# Shaping an antibody against a DUF4351 protein

Our target is a DUF4351 domain-containing protein from a Poribacteria bacterium.

Target sequence: MRESKFYQRQMEKAARETTLKNTLTVLNRKFPAEAVNALTSEMQNIDDLQRLEQLLIAAAEARNLDTFTQMLHESEPVGRQQAAN

Starting antibody Fv, numbered sequentially along each chain: VH: DVQLQESGPSLVKPSQTLSLTCSVTGDSITNDSWSWIRKFPGNRLEYMGYVSYRGRTRYNPSLKSRISITRDTSKNQYYLDLNSVTTEDTATYYCANGPFAYWGQGTLVTVSA VL: DIVLTQSPATLSVTPGNSVSLSCRASQSVSKLLHWYQQKSHESPRLLIKYTTYRLSGIPSRFRGRGRGTRFRLSINSVETEDFGMYFCQQIYRFPYTFGGGTKLEIK

Folding the sequences together gives this model.
């Protein structure tokens, strides 16, 4: 029996909200809160869970907020962790 | 301590491709993003584009059809190619890291017949 | 593109006096704005990141403030080594544009 369409949408919403919170938590531990706050509204508008998960990885890997900001502003997903050589 | 050094020709003829190399020492280029910036006569700075630590590129729309930024992680270098140059591309070219804390010394490229 | 307008274009000051340099953005860049000094024949030197964060080795007489569209760089008690060009840069929205610069010169 398939789950209801409503239940699936609620599960996806919860996953996006959790992933966003975790991303902001990582950023706020590493970078100035006022600079991170400038990016929050842009991140809240992302509805693709895969992209949010890729941004969480980018937040963990970035050595500076400028690099994370560049990844956030790219039009493609940031999931290419094996970057071209 | 991270150091960046631009290298390449100082004179390029119109319609040719301007090609520059940035050599990076003191850190791996896979640990940061890397930018090209140029300064025109008259002190105007233009952000040209970057290659990210994952190898992705983004270019200033004003240059999108002419610019290419690439890297060679084995040589710890990244490159600028600017096609079809005109005298308006005469500028000092700088390489810089992602947070802009480290810059090369800059190299003046003159585009002249 | 976000346009950054720096004023004045040239600022003449006697060493020991204080100055304030202005940078105005065509749209909000929140606090994602950097300040640079560039002396003749040198590369730009990053002074302040994210409006207020002074880098290690930068004298405390340099202070940044602002938010949104209006930013200032203050230099208290200008020293002879401070003369040169000053640029602002926004890193809020690609392309990461620079202001036109303010030349700080001896009066």
């Amino acid at each position: 029996m398939r789950e209801s369409k409503f239940y699936q949408r609620q599960m996806e919403k919860a996953a996006r909200e959790t992933t966003l919170k975790n991303t902001l938590t990582v950023l706020n531990r590493k970078f100035p809160a006022e600079a991170v706050n400038a990016l929050t509204s842009e991140m809240q508008n992302i509805d693709d869970l895969q992209r949010l998960e890729q941004l969480l990885i980018a937040a963990a890997e970035a050595r500076n907020l400028d690099t994370f900001t560049q990844m956030l502003h790219e039009s493609e997903p940031v999931g290419r962790q094996q970057a071209a050589n | 301590d991270v150091q960046l050094q631009e290298s390449g020709p100082s004179l390029v003829k119109p319609s040719q491709t301007l090609s520059l190399t940035c050599s990076v020492t003191g850190d791996s280029i896979t640990n940061d993003s890397w930018s090209w910036i140029r300064k025109f006569p008259g002190n105007r700075l233009e952000y040209m584009g970057y290659v990210s630590y994952r190898g992705r590129t983004r270019y200033n729309p004003s240059l999108k059809s002419r610019i290419s930024i690439t890297r060679d992680t084995s040589k710890n270098q990244y490159y600028l190619d600017l096609n079809s140059v005109t005298t308006e591309d005469t500028a000092t070219y700088y390489c810089a890291n992602g947070p802009f804390a480290y810059w090369g010394q800059g190299t003046l490229v003159t585009v002249s017949a | 593109d976000i346009v950054l307008t720096q004023s004045p274009a040239t600022l003449s000051v006697t060493p020991g006096n204080s100055v304030s340099l202005s940078c105005r953005a065509s749209q909000s860049v929140s606090k994602l704005l950097h300040w640079y000094q560039q002396k003749s024949h040198e590369s730009p030197r990053l002074l302040i990141k994210y409006t207020t964060y002074r880098l290690s080795g930068i004298p405390s007489r340099f202070r940044g403030r602002g938010r949104g569209t209006r930013f200032r760089l203050s230099i208290n008690s200008v020293e002879t080594e401070d003369f040169g060009m000053y640029f602002c840069q926004q890193i809020y929205r690609f392309p990461y544009t620079f202001g036109g610069g303010t030349k700080l010169e001896i009066k």

Every structure and binding effect we discuss comes from computation rather than experiment.

## CDR-L3 and the heavy-chain loops

We begin with light-chain F94Y and Y96L, where Phe94 grazes target His73 and Tyr96 rests against Gln70. The mutant is expected to reduce affinity sharply. It yields no reliable bound structure, so we cannot assign blame, and the starting design remains our template.

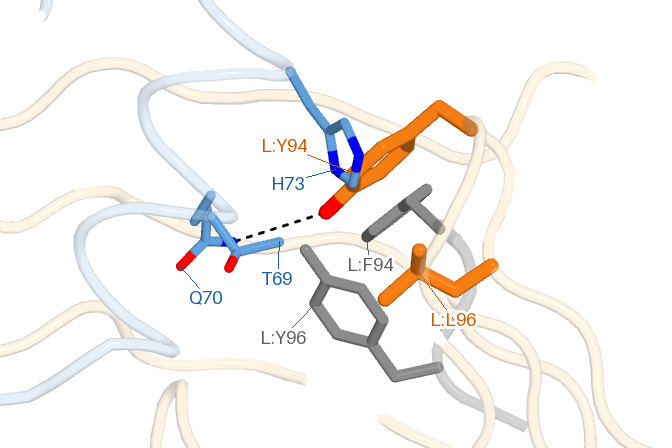
Light-chain F94Y and Y96L near target Thr69, Gln70 and His73, with old side chains gray, new ones orange and target residues blue. Throughout, dashed lines are the polar contacts of just the one model drawn; only those that persist from model to model count as bonds in the text.

Now take heavy-chain N31R with light-chain Y53I. Asn31 leans on target Arg63, while Tyr53 has no lasting contact. The modelled interface improves, and this becomes the template. Ile53 reaches target Pro32, and Arg31 stays against Arg63 despite their like charges. The new hydrophobic contact may explain the gain, though neither mutation is tested alone.

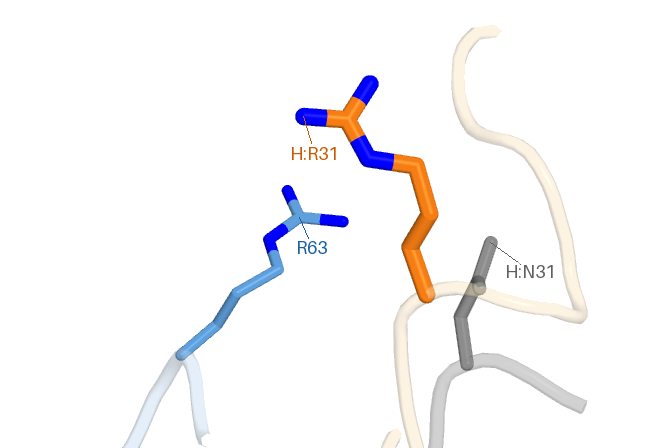
Heavy-chain N31R beside target Arg63.

Heavy-chain S52Y and light-chain Y96H replace a serine that brushes target Glu74 and the tyrosine against Gln70. This mutant underperforms in silico. Tyr52 reaches target Thr67 and Met71, but His96 hardly meets Gln70, and heavy-chain Tyr50 loses its hydrogen bond to Glu74. Those losses may outweigh the additions.

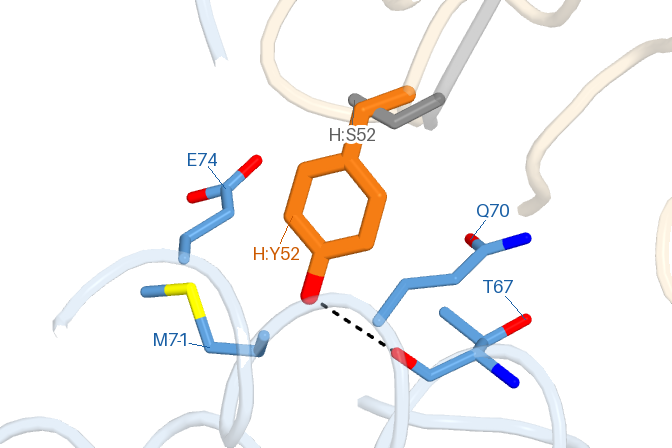
Heavy-chain S52Y among target Thr67, Gln70, Met71 and Glu74.

In CDR-H3, heavy-chain P99G removes a proline lying against target Asn64. The mutation is computed to be favorable, and we carry it forward. Glycine itself touches little, but neighboring Phe100 now meets target Asp66, and light-chain Lys49 forms a salt bridge with that aspartate. A smaller, more flexible residue probably lets the loop settle.

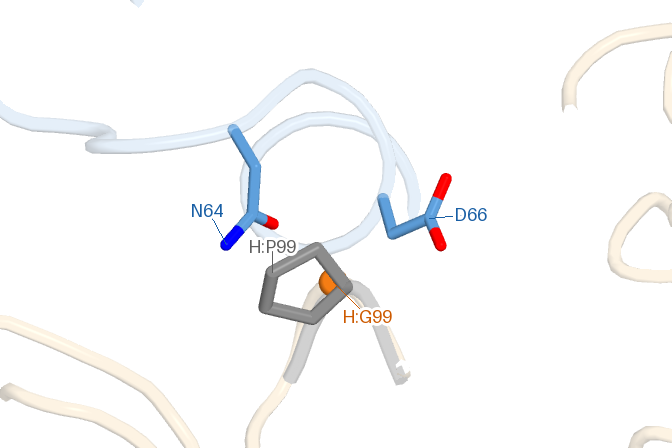
Heavy-chain P99G beside target Asn64 and Asp66.

## Around target Asp66

Next come light-chain L55V and I91T. Leu55 has no persistent target contact, and Ile91 only skims Asp66 and Thr69. Predicted affinity is essentially unchanged, so the template stays. Both replacements remain peripheral, although light-chain His34 and heavy-chain Phe100 lose their hold on Asp66.

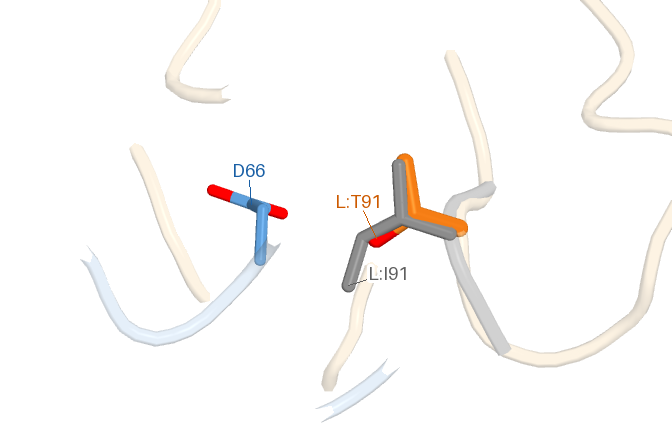
Light-chain I91T near target Asp66.

What about light-chain Y50W? The tyrosine sits against target Ala35, Leu65 and Asp66, hydrogen-bonding to the aspartate's side chain and backbone. The mutation is computed to be neutral and is not kept. Tryptophan retains Ala35 and Leu65 but gives up those bonds, suggesting that a larger ring can compensate for them.

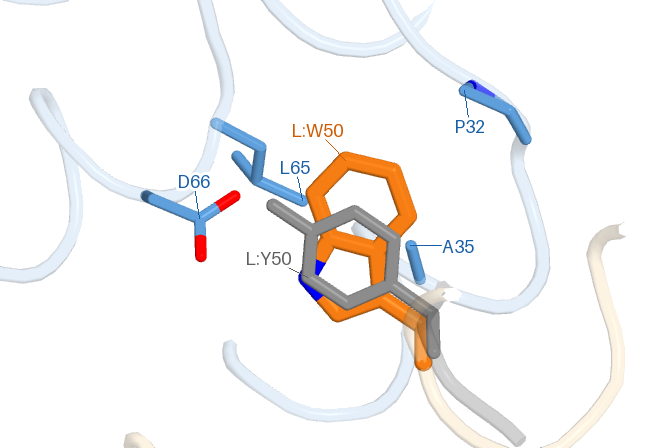
Light-chain Y50W among target Pro32, Ala35, Leu65 and Asp66.

The same Y50W now joins light-chain L55A, at that contact-free leucine, and heavy-chain S52N and Y53L. Ser52 grazes target Met71 and Glu74; Tyr53 covers Glu61, Thr67 and Met71 and hydrogen-bonds to Glu61. Together they outperform the template in silico and replace it. Asn52 hydrogen-bonds to Glu74, Leu53 keeps the tyrosine's packing, and Ala55 touches nothing steadily. Trp50 now spans target Ala35, Leu39, Leu65, Asp66 and Thr69, while the Lys49 salt bridge disappears. Broader packing and the new bond plausibly help, but the credit belongs to the combination.

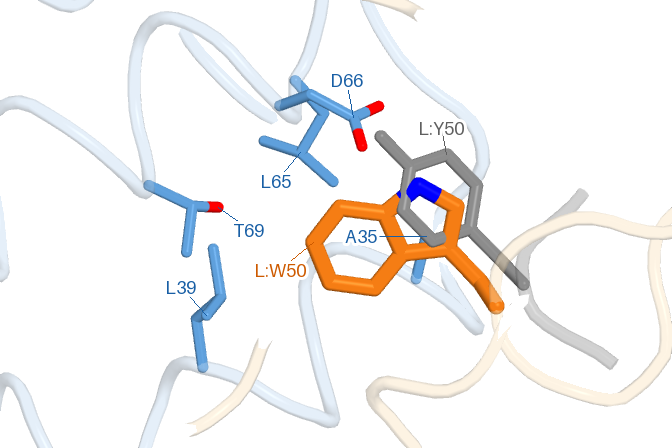
Light-chain Y50W among target Ala35, Leu39, Leu65, Asp66 and Thr69.

## CDR-H3 and its neighbors

Consider heavy-chain R54L, N97R and G99I with light-chain Y92N. Arg54 forms a salt bridge with target Glu61 and touches Met71, Asn97 brushes Asn64, and the backbones of Gly99 and Tyr92 hydrogen-bond to Asn64 and His73, respectively. The modelled interface deteriorates badly. Leu54 keeps only Met71, Arg97 makes glancing contacts, and Asn92 preserves its bond. Ile99 presses on Asp66 and Gln70 without the backbone bond. Either lost polar interaction could contribute.

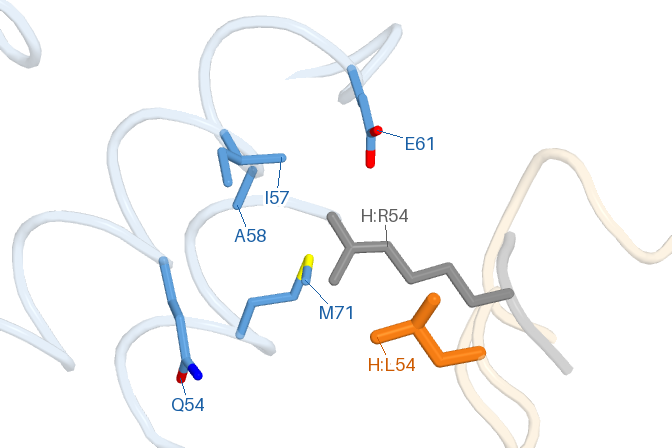
Heavy-chain R54L near target Gln54, Ile57, Ala58, Glu61 and Met71.

Heavy-chain G98Y puts a ring where glycine lightly touches target Asn64, Asp66, Thr67 and Gln70. It is expected to reduce affinity severely. Tyr98 meets Asp66 and Gln70, but the antibody shifts, breaking hydrogen bonds from heavy-chain Asp32 to Asn64 and Thr67, and from Ser33 to Thr67. There seems to be no room for the ring.

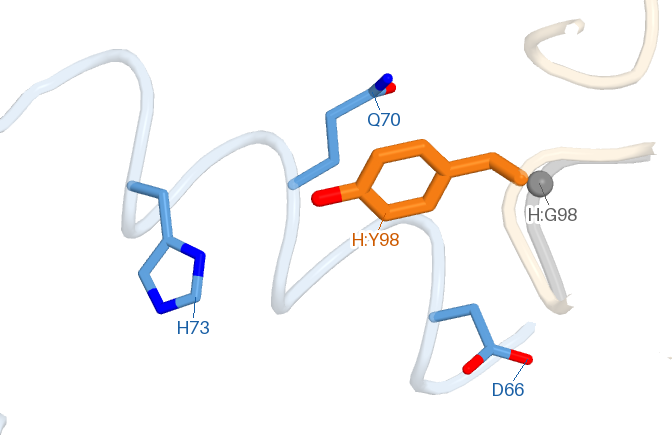
Heavy-chain G98Y near target Asp66, Gln70 and His73, with the old binder laid onto the new pose.

## Around target His73

Light-chain Y92F removes the hydroxyl from a residue whose backbone bonds to target His73. The mutant matches the template in silico without replacing it. The bond survives, as we would expect when the side chain plays no part in it.

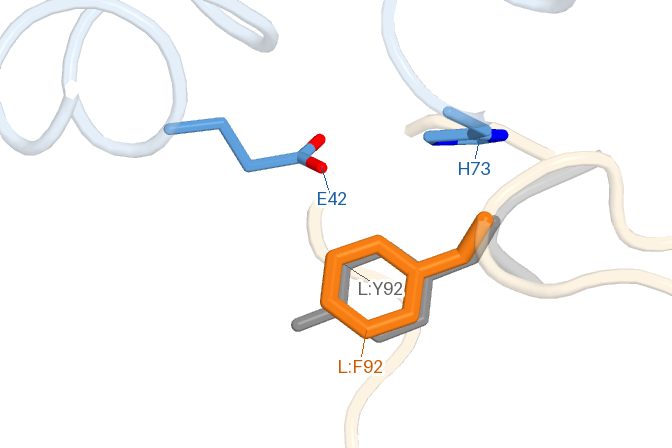
Light-chain Y92F near target Glu42 and His73.

Now combine Y92F with heavy-chain Y50F, R58F and G99E. Tyr50 lies against target Gln70 and Glu74 and hydrogen-bonds to the latter, Arg58 skims His73 and Glu74, and Gly99 bonds to Asn64. The set is computed to be highly unfavorable, with no trustworthy binding mode. Since Y92F alone is neutral, suspicion falls on the heavy chain: Phe50 lacks the bonding hydroxyl, and Glu99 might bring negative charge near target Asp66.

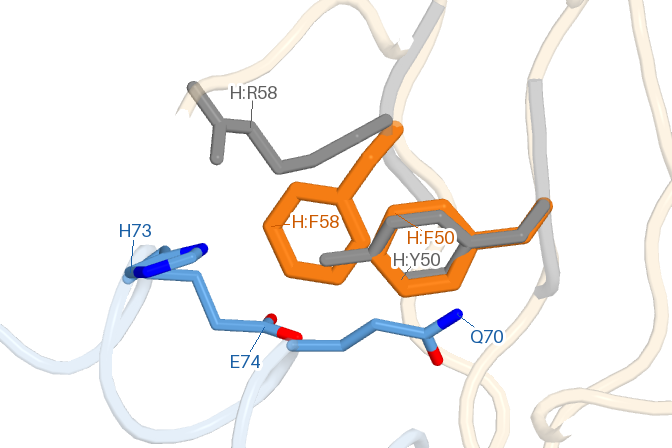
Heavy-chain Y50F and R58F near target Gln70, His73 and Glu74, with the mutant laid onto the earlier design's pose.

Light-chain L32D and Y92W change a leucine nestled against target Ala38 and Leu39, along with the tyrosine bonded to His73. Here the modelled interface deteriorates. Trp92 keeps the backbone bond and adds contact with target Glu42, but Asp32 trades hydrophobic packing for a negative charge near that same glutamate. That trade is the likelier cause.

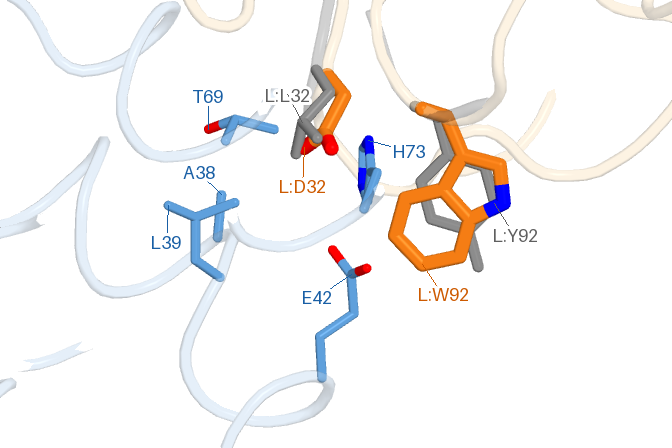
Light-chain L32D and Y92W among target Ala38, Leu39, Glu42, Thr69 and His73.

## Around target Asn64 and Thr67

Heavy-chain D32T alters the aspartate that hydrogen-bonds to target Asn64 and Thr67. It is expected to reduce affinity. Threonine makes neither bond, perhaps for lack of reach, and Gly99 also loses its bond to Asn64.

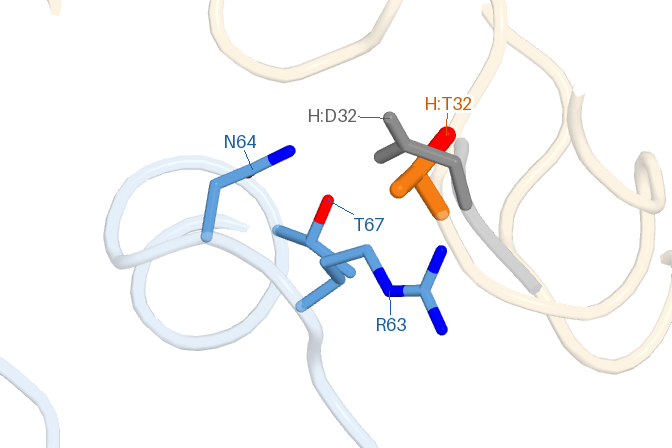
Heavy-chain D32T near target Arg63, Asn64 and Thr67.

We turn to heavy-chain L53N and G99S with light-chain H34F and I53L. Leu53 covers target Glu61, Thr67 and Met71; Gly99 bonds to Asn64; His34 bonds to Asp66; and Ile53 touches Pro32 and Glu34. The mutant underperforms drastically in silico. Without a dependable model of the complex, we can only suspect causes, such as lost hydrophobic packing or phenylalanine's inability to replace the histidine's bond.

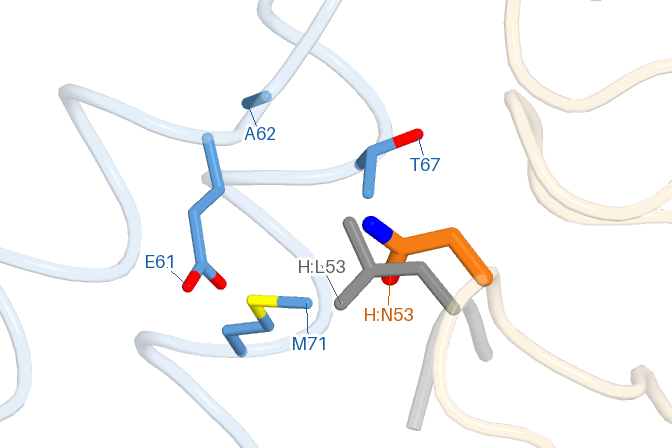
Heavy-chain L53N near target Glu61, Ala62, Thr67 and Met71.

Heavy-chain G99I on its own replaces the glycine whose backbone bonds to target Asn64. This is computed to be strongly unfavorable. Isoleucine contacts Asn64 and Asp66, but the bond vanishes and Phe100 leaves Asp66. As with proline, a side chain here appears to obstruct the loop, which could also account for much of the earlier loss with G99I.

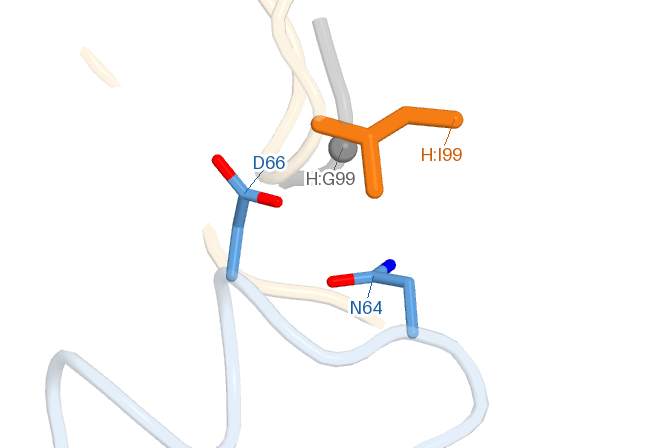
Heavy-chain G99I beside target Asn64 and Asp66.

Heavy-chain D32N comes with light-chain I91T, changing the partner of target Asn64 and Thr67 and an isoleucine that grazes Asp66, Thr69 and His73. The modelled interface deteriorates greatly. Asn32 keeps both hydrogen bonds and Thr91 stays peripheral, yet heavy-chain Phe100 and light-chain His34 and Trp50 all lose contact with Asp66. An earlier mutant containing I91T shared some of those losses at no net cost, so the contacts do not fully explain this result.

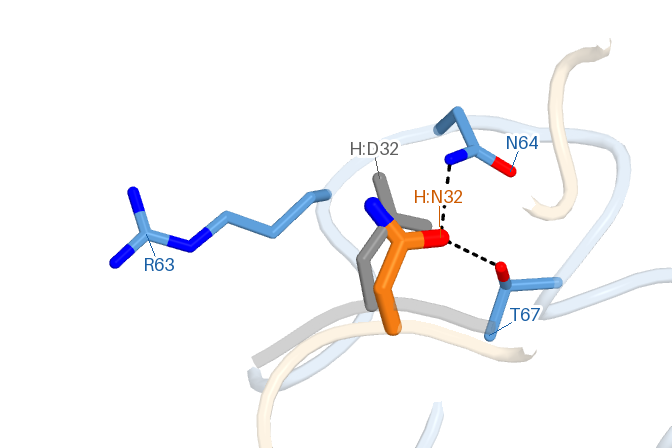
Heavy-chain D32N near target Arg63, Asn64 and Thr67.

## The whole interface

Our best design carries heavy-chain N31R, S52N, Y53L and P99G, plus light-chain Y50W, Y53I and L55A. It far outperforms the starting antibody in silico, with a confidently predicted interface.

Its sequence: VH: DVQLQESGPSLVKPSQTLSLTCSVTGDSITRDSWSWIRKFPGNRLEYMGYVNLRGRTRYNPSLKSRISITRDTSKNQYYLDLNSVTTEDTATYYCANGGFAYWGQGTLVTVSA VL: DIVLTQSPATLSVTPGNSVSLSCRASQSVSKLLHWYQQKSHESPRLLIKWTTIRASGIPSRFRGRGRGTRFRLSINSVETEDFGMYFCQQIYRFPYTFGGGTKLEIK

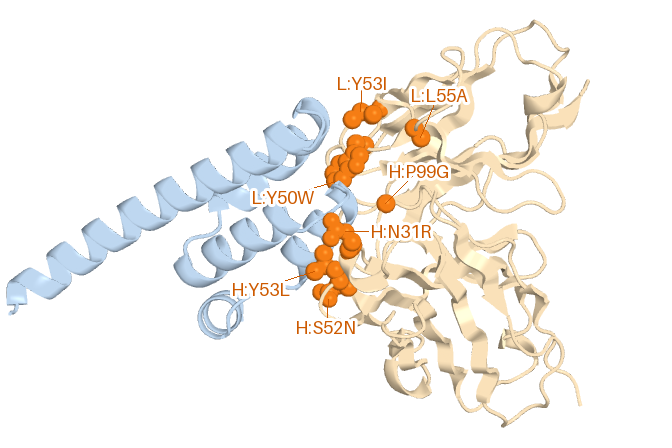
The final complex, with the target pale blue, the binder pale orange and side chains that differ from the start as orange spheres.

So what does this target want? On the heavy chain, the predictions favor glycines at 98 and 99 and hydrogen-bonding side chains at 32 and 33, aspartate and serine here, facing target Asn64, Thr67 and Gln70. The best model also has Tyr50 and Asn52 bonding to target Glu74, a hydrophobic residue at 53 over Met71, and Arg54 paired with Glu61.

On the light chain, the predictions favor Leu32, a large aromatic at 50 and Ile53 covering the target patch of Pro32, Ala35, Ala38, Leu39 and Leu65. His34 bonds to target Asp66 and Tyr96 supports Gln70, while position 92 works through its backbone and accepts tyrosine or phenylalanine.

The models argue against bulk at heavy-chain 98 or 99, against threonine at heavy-chain 32 and, more tentatively, against negative charge near target Glu42. Added contacts seem worthwhile only when the hydrogen bonds around target Asn64 and Thr67 survive.